# Nanobody design against a Parcubacteria thioredoxin-like protein

The target was a thioredoxin-like fold domain-containing protein from the Parcubacteria group.

Target sequence: MAVVLQEISVPGCVDCARFKKLWVEKLSKEFSDAQFEEISAIEPEGQELVARHGIMASPGIVINGELFSVGPVNEKALREKLKRSSNNE

Starting nanobody, numbered sequentially along the chain: QVQLVESGGGLVQPGGSLRLSCAASGIIFSRSAAGWYRQAPGKQRELVARSFFLGVTTYADSVKGRFTISRDNDKSTVYLQMNSLKPEDTAVYYCNIERYVGSLGEVEESWGQGTQVTVSS

Folding the sequences together gives this model.
Amino acid sequence: MAVVLQEISVPGCVDCARFKKLWVEKLSKEFSDAQFEEISAIEPEGQELVARHGIMASPGIVINGELFSVGPVNEKALREKLKRSSNNE
Amino acid sequence: QVQLVESGGGLVQPGGSLRLSCAASGIIFSRSAAGWYRQAPGKQRELVARSFFLGVTTYADSVKGRFTISRDNDKSTVYLQMNSLKPEDTAVYYCNIERYVGSLGEVEESWGQGTQVTVSS
């Protein structure tokens, strides 16, 4: 089963832009079967995810329905999480 | 040292209003989820309302339309405006703060000591 990563982003968020660059330039190529969704926290779907996961900093990173991190993304920790999630599928 | 100071409770007649305040120190409040819980005698503590970032809020069904949660990040304070109070709202109300303590979404909770709200004559 493919890993689903949801990024709950905020317009103008520097850390969101930094994460998107990391994803597009590196991680999407390393985890080519992973599905990526960018969801804005100011839209209804994003607001629901903010409440569901208790998100208080952007970006919020949700992997297969489980909150992984908020705020600046730790590349090493994210890569390890993605490896574990891919192997469990 | 996280400290939560609740105020605004008291005795009020049915139909009345109260505004609870919870001032937080020792945390980055703007990055903290804040909420109110209540516990009536002999019952389990229940969620009343929570506030998240960007104005996202949630309410228990029993208080929706009557209670409004709000926050003032500059004052590190969360409020609960309680209107149309009923005897069933009688409880000790507790402020709850959840804050991030690591880089991977780990949270730590802090609780106030509670403020009594009594709706009756």

Every structure and binding outcome here was computed, and none was measured experimentally.

## 1. F52W

The predicted verdict on F52W was weaker binding than the starting design, which remained the current lead. In the binder's CDR2, F52 lay against target V50 and A51, in a helix, and G54 and M56, in the following loop. With tryptophan, the complex could not be modelled confidently, perhaps because the larger ring did not fit that surface.

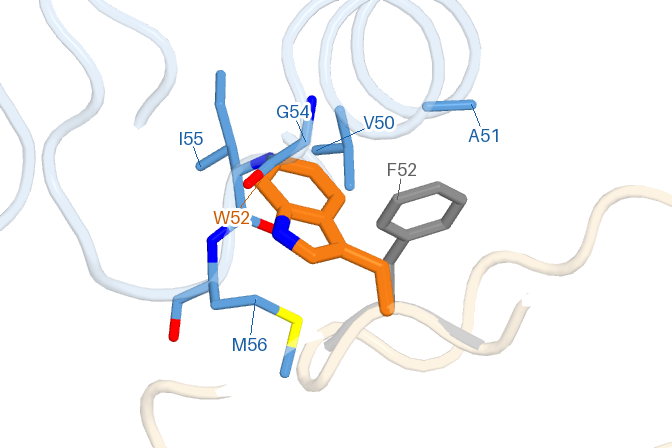
F52W overlaid on the earlier pose, with the old side chain gray, the new one orange, and target V50, A51, G54, I55 and M56 blue. Dashes in these pictures mark polar contacts in a single prediction; a bond that most other predictions lack is treated as absent in the text.

## 2. S103T

The S103T variant was predicted to perform on par with the current lead and was not kept. This CDR3 serine only grazed target S69 and V70, and threonine made no consistent contact. An extra methyl group at the edge of the interface apparently mattered little.

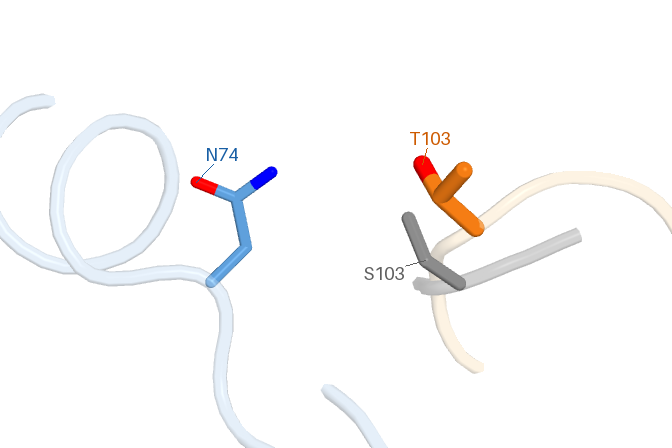
S103T with target N74.

## 3. V56Y

The V56Y variant's predicted affinity fell below that of the current lead. Binder V56, in CDR2, rested against Q47 and V50 of the target helix. Tyrosine left the binding mode uncertain, suggesting little room for a ring where a compact aliphatic side chain had sat.

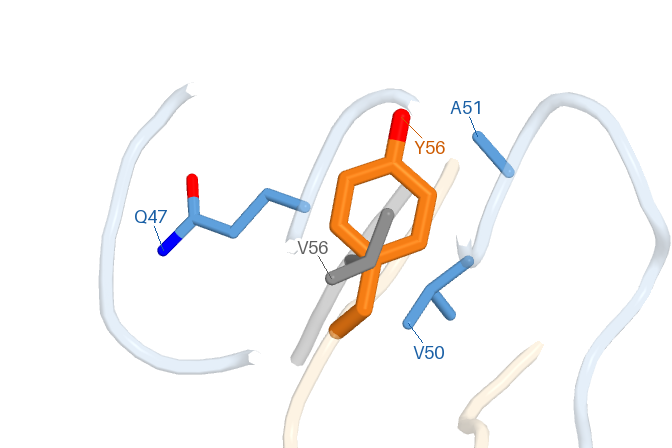
V56Y with target Q47, V50 and A51.

## 4. V56I

Were the binder to take on V56I, the expected result would be a loss of binding. Isoleucine keeps valine's branching and hydrophobicity and adds just one carbon, yet no reliable complex emerged. Together with the tyrosine result, this suggested that the fit against target Q47 and V50 tolerated little extra volume.

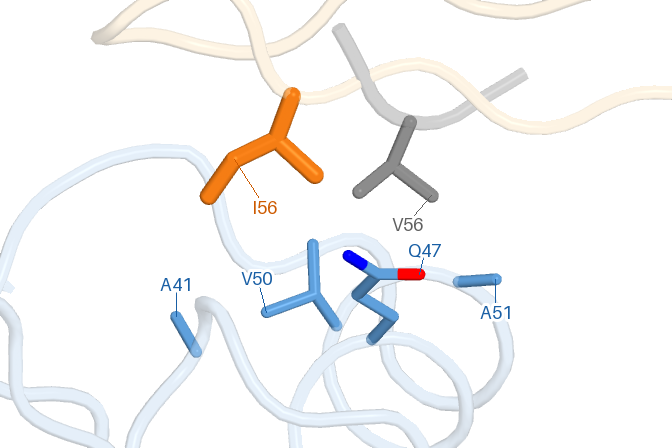
V56I with target A41, Q47, V50 and A51.

## 5. S32D and L54E

The S32D, L54E variant was predicted to bind less well than the current lead. Binder S32, in CDR1, brushed target M56, while binder L54, in CDR2, sat against target V10 and A41. The variant had no dependable placement. Carboxylates are costly to bury against nonpolar side chains, which could have counted against either mutation.

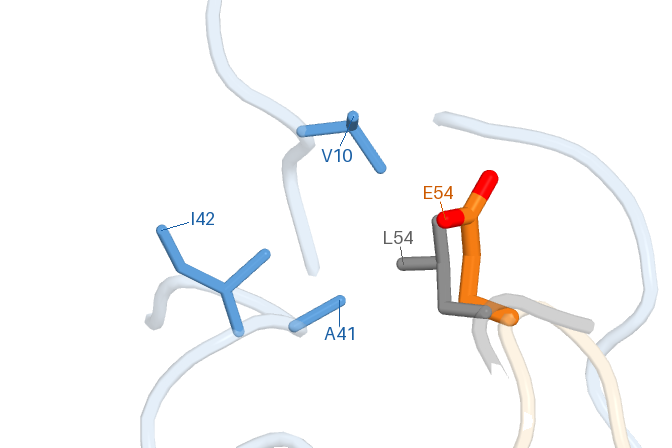
L54E overlaid on the earlier pose, with target V10, A41 and I42.

## 6. Y100M

Modelling Y100M suggested poorer binding. In the binder's CDR3, Y100 hydrogen-bonded to the backbone of target G54 and M56 while leaning against M56 and V70. Methionine gave no convincing complex. It preserves hydrophobic character but has neither a flat ring nor a side-chain hydrogen-bond donor, and either could have been missed.

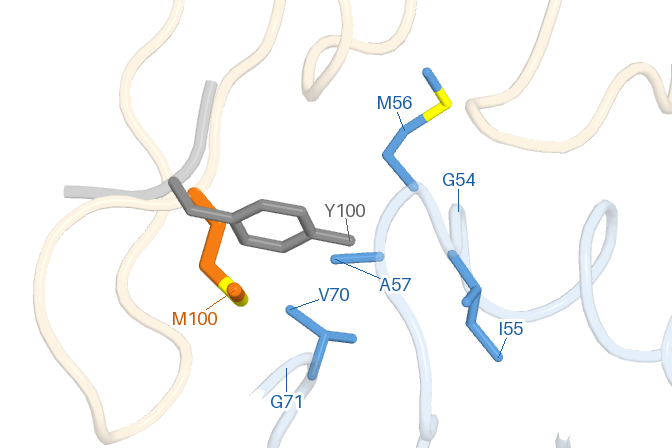
Y100M overlaid on the earlier pose, with target G54 through A57, V70 and G71.

## 7. S32L and S51K

For S32L with S51K, the computed verdict was reduced binding. These binder serines, in CDR1 and CDR2 respectively, each made only glancing contact with target M56, and the variant could not be positioned reliably. Longer side chains may have crowded the loops around that methionine, but such faint contacts explained little.

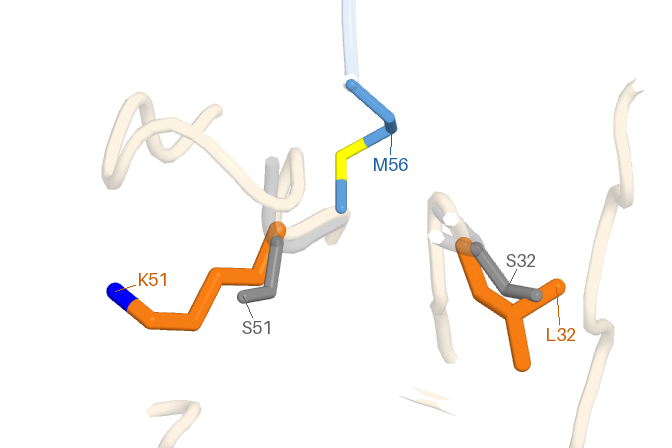
S32L and S51K overlaid on the earlier pose, with target M56.

## 8. S32I and L54I

The S32I, L54I variant was predicted to perform worse than the current lead, and its binding mode was unresolved. Binder position 32 gained bulk beside target M56, while position 54 stayed hydrophobic but branched closer to the backbone, opposite target V10 and A41. Every replacement of S32 had enlarged it, but always alongside another mutation, so its role remained uncertain.

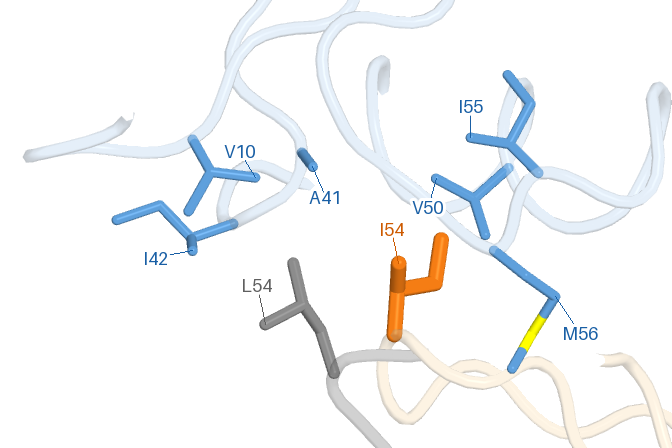
L54I overlaid on the earlier pose, with target V10, A41, I42, V50, I55 and M56.

## 9. F53L and Y100Q

With F53L and Y100Q, predicted affinity sank below that of the current lead. Binder F53, in CDR2, had filled a hydrophobic patch formed by target V10, A41, V50, I55, M56 and A57. Leucine is shorter and branched, while glutamine at binder position 100 can hydrogen-bond but offers no ring to target M56 and V70. No trustworthy complex emerged, and either change could have been responsible.

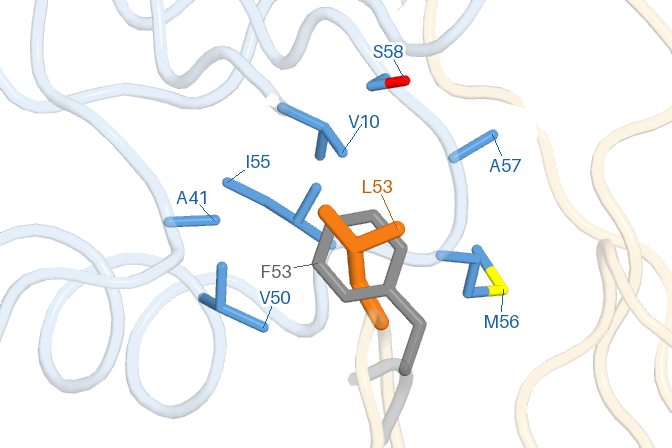
F53L with target V10, A41, V50 and I55 through S58.

## 10. R31N

Giving the binder R31N would be expected to weaken binding. This CDR1 arginine only skimmed target M56 and A57, yet asparagine left the complex poorly defined. The mutation shortened the side chain and removed a positive charge, but the contacts did not explain the loss.

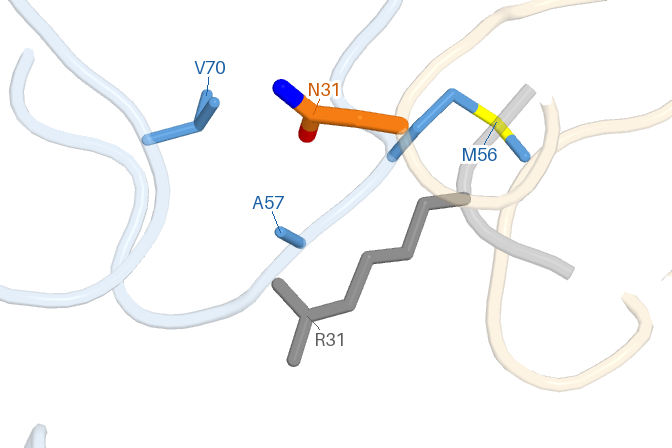
R31N with target M56, A57 and V70.

## 11. F52Y and L54F

The F52Y, L54F variant bound less well in the calculations, which found no secure placement for it. Tyrosine added a hydroxyl to the ring facing target V50, A51, G54 and M56, and phenylalanine added bulk opposite target V10 and A41. Crowding in CDR2 was plausible, as with F52W, though neither mutation could be singled out.

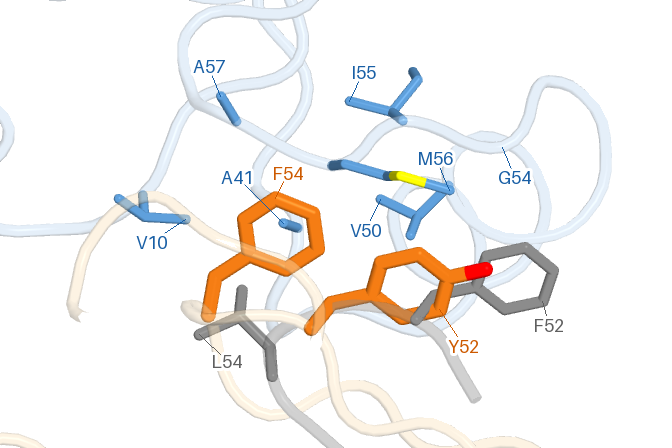
F52Y and L54F with target V10, A41, V50 and G54 through A57.

## 12. A33S and Y100H

Modelling A33S with Y100H suggested better binding, and this variant became the current lead. In the binder's CDR1, S33 touched target M56 just as alanine had. H100 retained tyrosine's hydrogen bonding to the backbone of target G54 and M56, along with its packing against M56 and V70.

Histidine, like tyrosine and unlike methionine or glutamine, combines a flat ring with a hydrogen-bond donor, which probably let it fill the same role. The unchanged contacts did not explain the gain, however, and neither mutation could claim it alone.

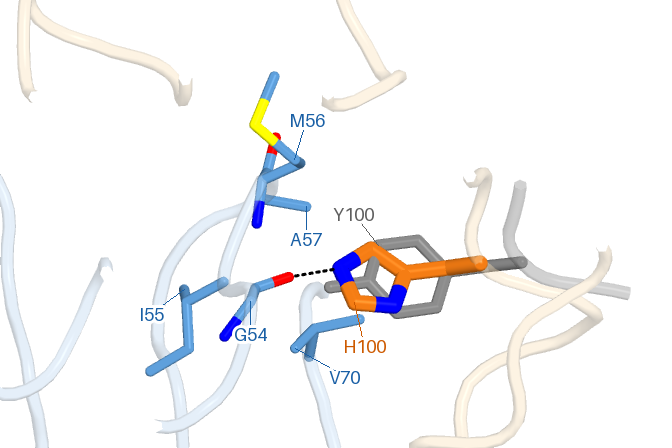
Y100H with target G54 through A57 and V70.

## 13. S33D and F52G

The predicted verdict on S33D with F52G was a large loss of binding relative to the current lead. Aspartate put a charge where binder S33 had met the nonpolar target M56, and glycine removed the ring covering target V50, A51, G54 and M56. The complex could no longer be modelled with confidence, and both changes were plausible causes.

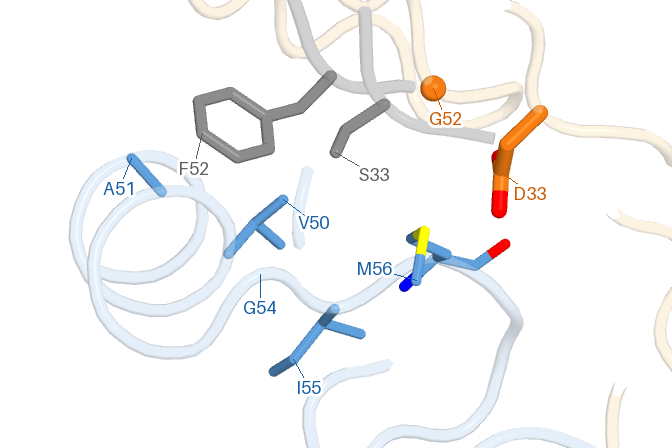
F52G and S33D with target V50, A51, G54, I55 and M56.

## 14. F52G

With F52G alone, the variant was predicted to perform far worse than the current lead. Again there was no reliable complex, so losing this ring was sufficient for a large drop, and the effect of S33D remained unknown. Glycine presumably left the hydrophobic surface around target V50 and M56 uncovered and may have loosened CDR2. Since tryptophan had also fared poorly, phenylalanine seemed close to the size this site favored.

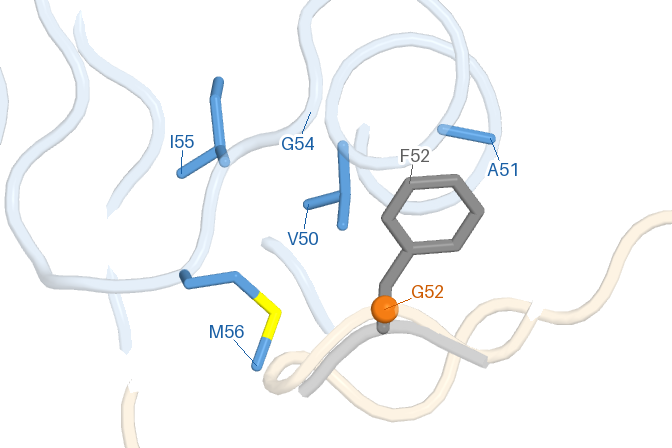
F52G overlaid on the earlier pose, with target V50, A51, G54, I55 and M56.

## 15. L54F and H100F

The L54F, H100F variant's predicted affinity dropped far below that of the current lead, with no well-defined binding mode. In the lead, binder L54 only lightly touched target V10, A41 and I42, whereas H100 hydrogen-bonded to the backbone of target G54 and M56. Phenylalanine keeps a ring at position 100 but cannot donate such bonds. That fitted a need for both ring and donor, although L54F had appeared in another weaker variant and could have contributed.

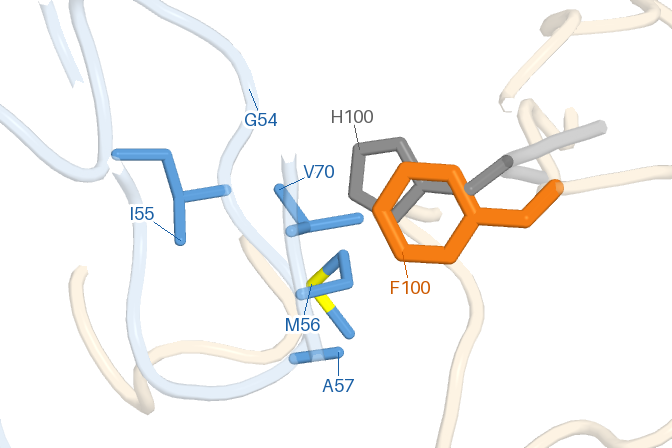
H100F overlaid on the earlier pose, with target G54 through A57 and V70.

## 16. F53M and S103T

Were the binder to take on F53M and S103T, the predicted result would be a large improvement in binding. This variant became the current lead. Binder M53 kept phenylalanine's contacts with target V50, I55 and M56 but gave up those with V10 and A57. A flexible, unbranched side chain may have settled into the patch more comfortably, despite touching less of it.

In the preceding lead, binder S103 already formed a backbone-to-backbone hydrogen bond with target V70, and T103 preserved it. The earlier neutral result for S103T pointed toward methionine as the source of the gain, but it came from a design without that bond, so the credit stayed with the pair.

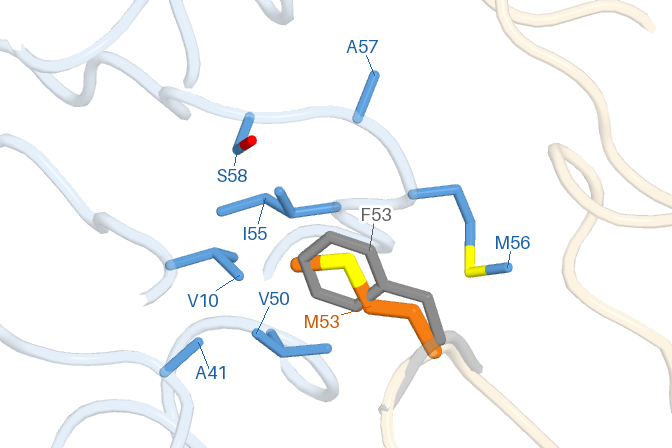
F53M with target V10, A41, V50 and I55 through S58.

## 17. T103N

The T103N variant was predicted to bind better than the current lead and replaced it. Binder N103 made the same backbone-to-backbone hydrogen bond with target V70 as threonine had, so no new contact accounted for the gain. Asparagine accepts a wider range of backbone angles than threonine and may have eased CDR3 into place beside the target strand.

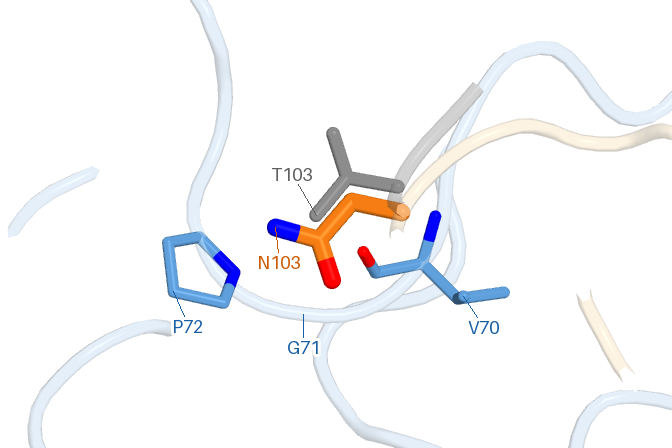
T103N with target V70, G71 and P72.

## The final design and what the target wants

The best design carried A33S, F53M, Y100H and S103N relative to the start. Its interface was modelled confidently, and its predicted binding was far better than that of the starting nanobody.

Final sequence: QVQLVESGGGLVQPGGSLRLSCAASGIIFSRSSAGWYRQAPGKQRELVARSFMLGVTTYADSVKGRFTISRDNDKSTVYLQMNSLKPEDTAVYYCNIERHVGNLGEVEESWGQGTQVTVSS

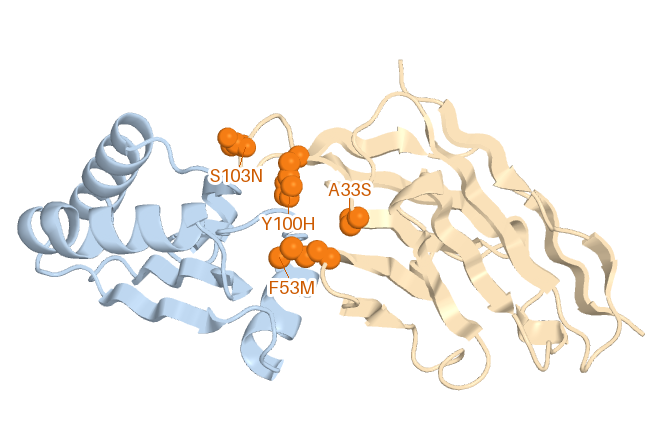
The final complex, with the target pale blue, the binder pale orange, and side chains that differ from the start as orange spheres.

The predictions favor a binder built around target M56, which was contacted by binder S33, F52, M53 and H100. On the CDR2 side, they favor closely fitted hydrophobic groups: phenylalanine at 52 over target V50, A51, G54 and M56, methionine at 53 against V50, I55 and M56, and valine at 56 against Q47 and V50. Leucine at 54, beside target V10, and a small uncharged residue at 33 are also preferred, though these were changed only in combinations.

In CDR3, the predictions favor a ring with a hydrogen-bond donor at 100, such as histidine or tyrosine, to reach the backbone of target G54 and M56. The loop also paired with the target strand through backbone hydrogen bonds, from binder N103 to V70 and from binder G105 to F68, with asparagine preferred over threonine at 103.

The predictions argue against enlarging binder positions 52 or 56, removing the ring at 52, or swapping R31 for asparagine. More tentatively, because the evidence came from paired mutations, they discourage added bulk at binder positions 32 and 51 and new charges beside the target's hydrophobic surface.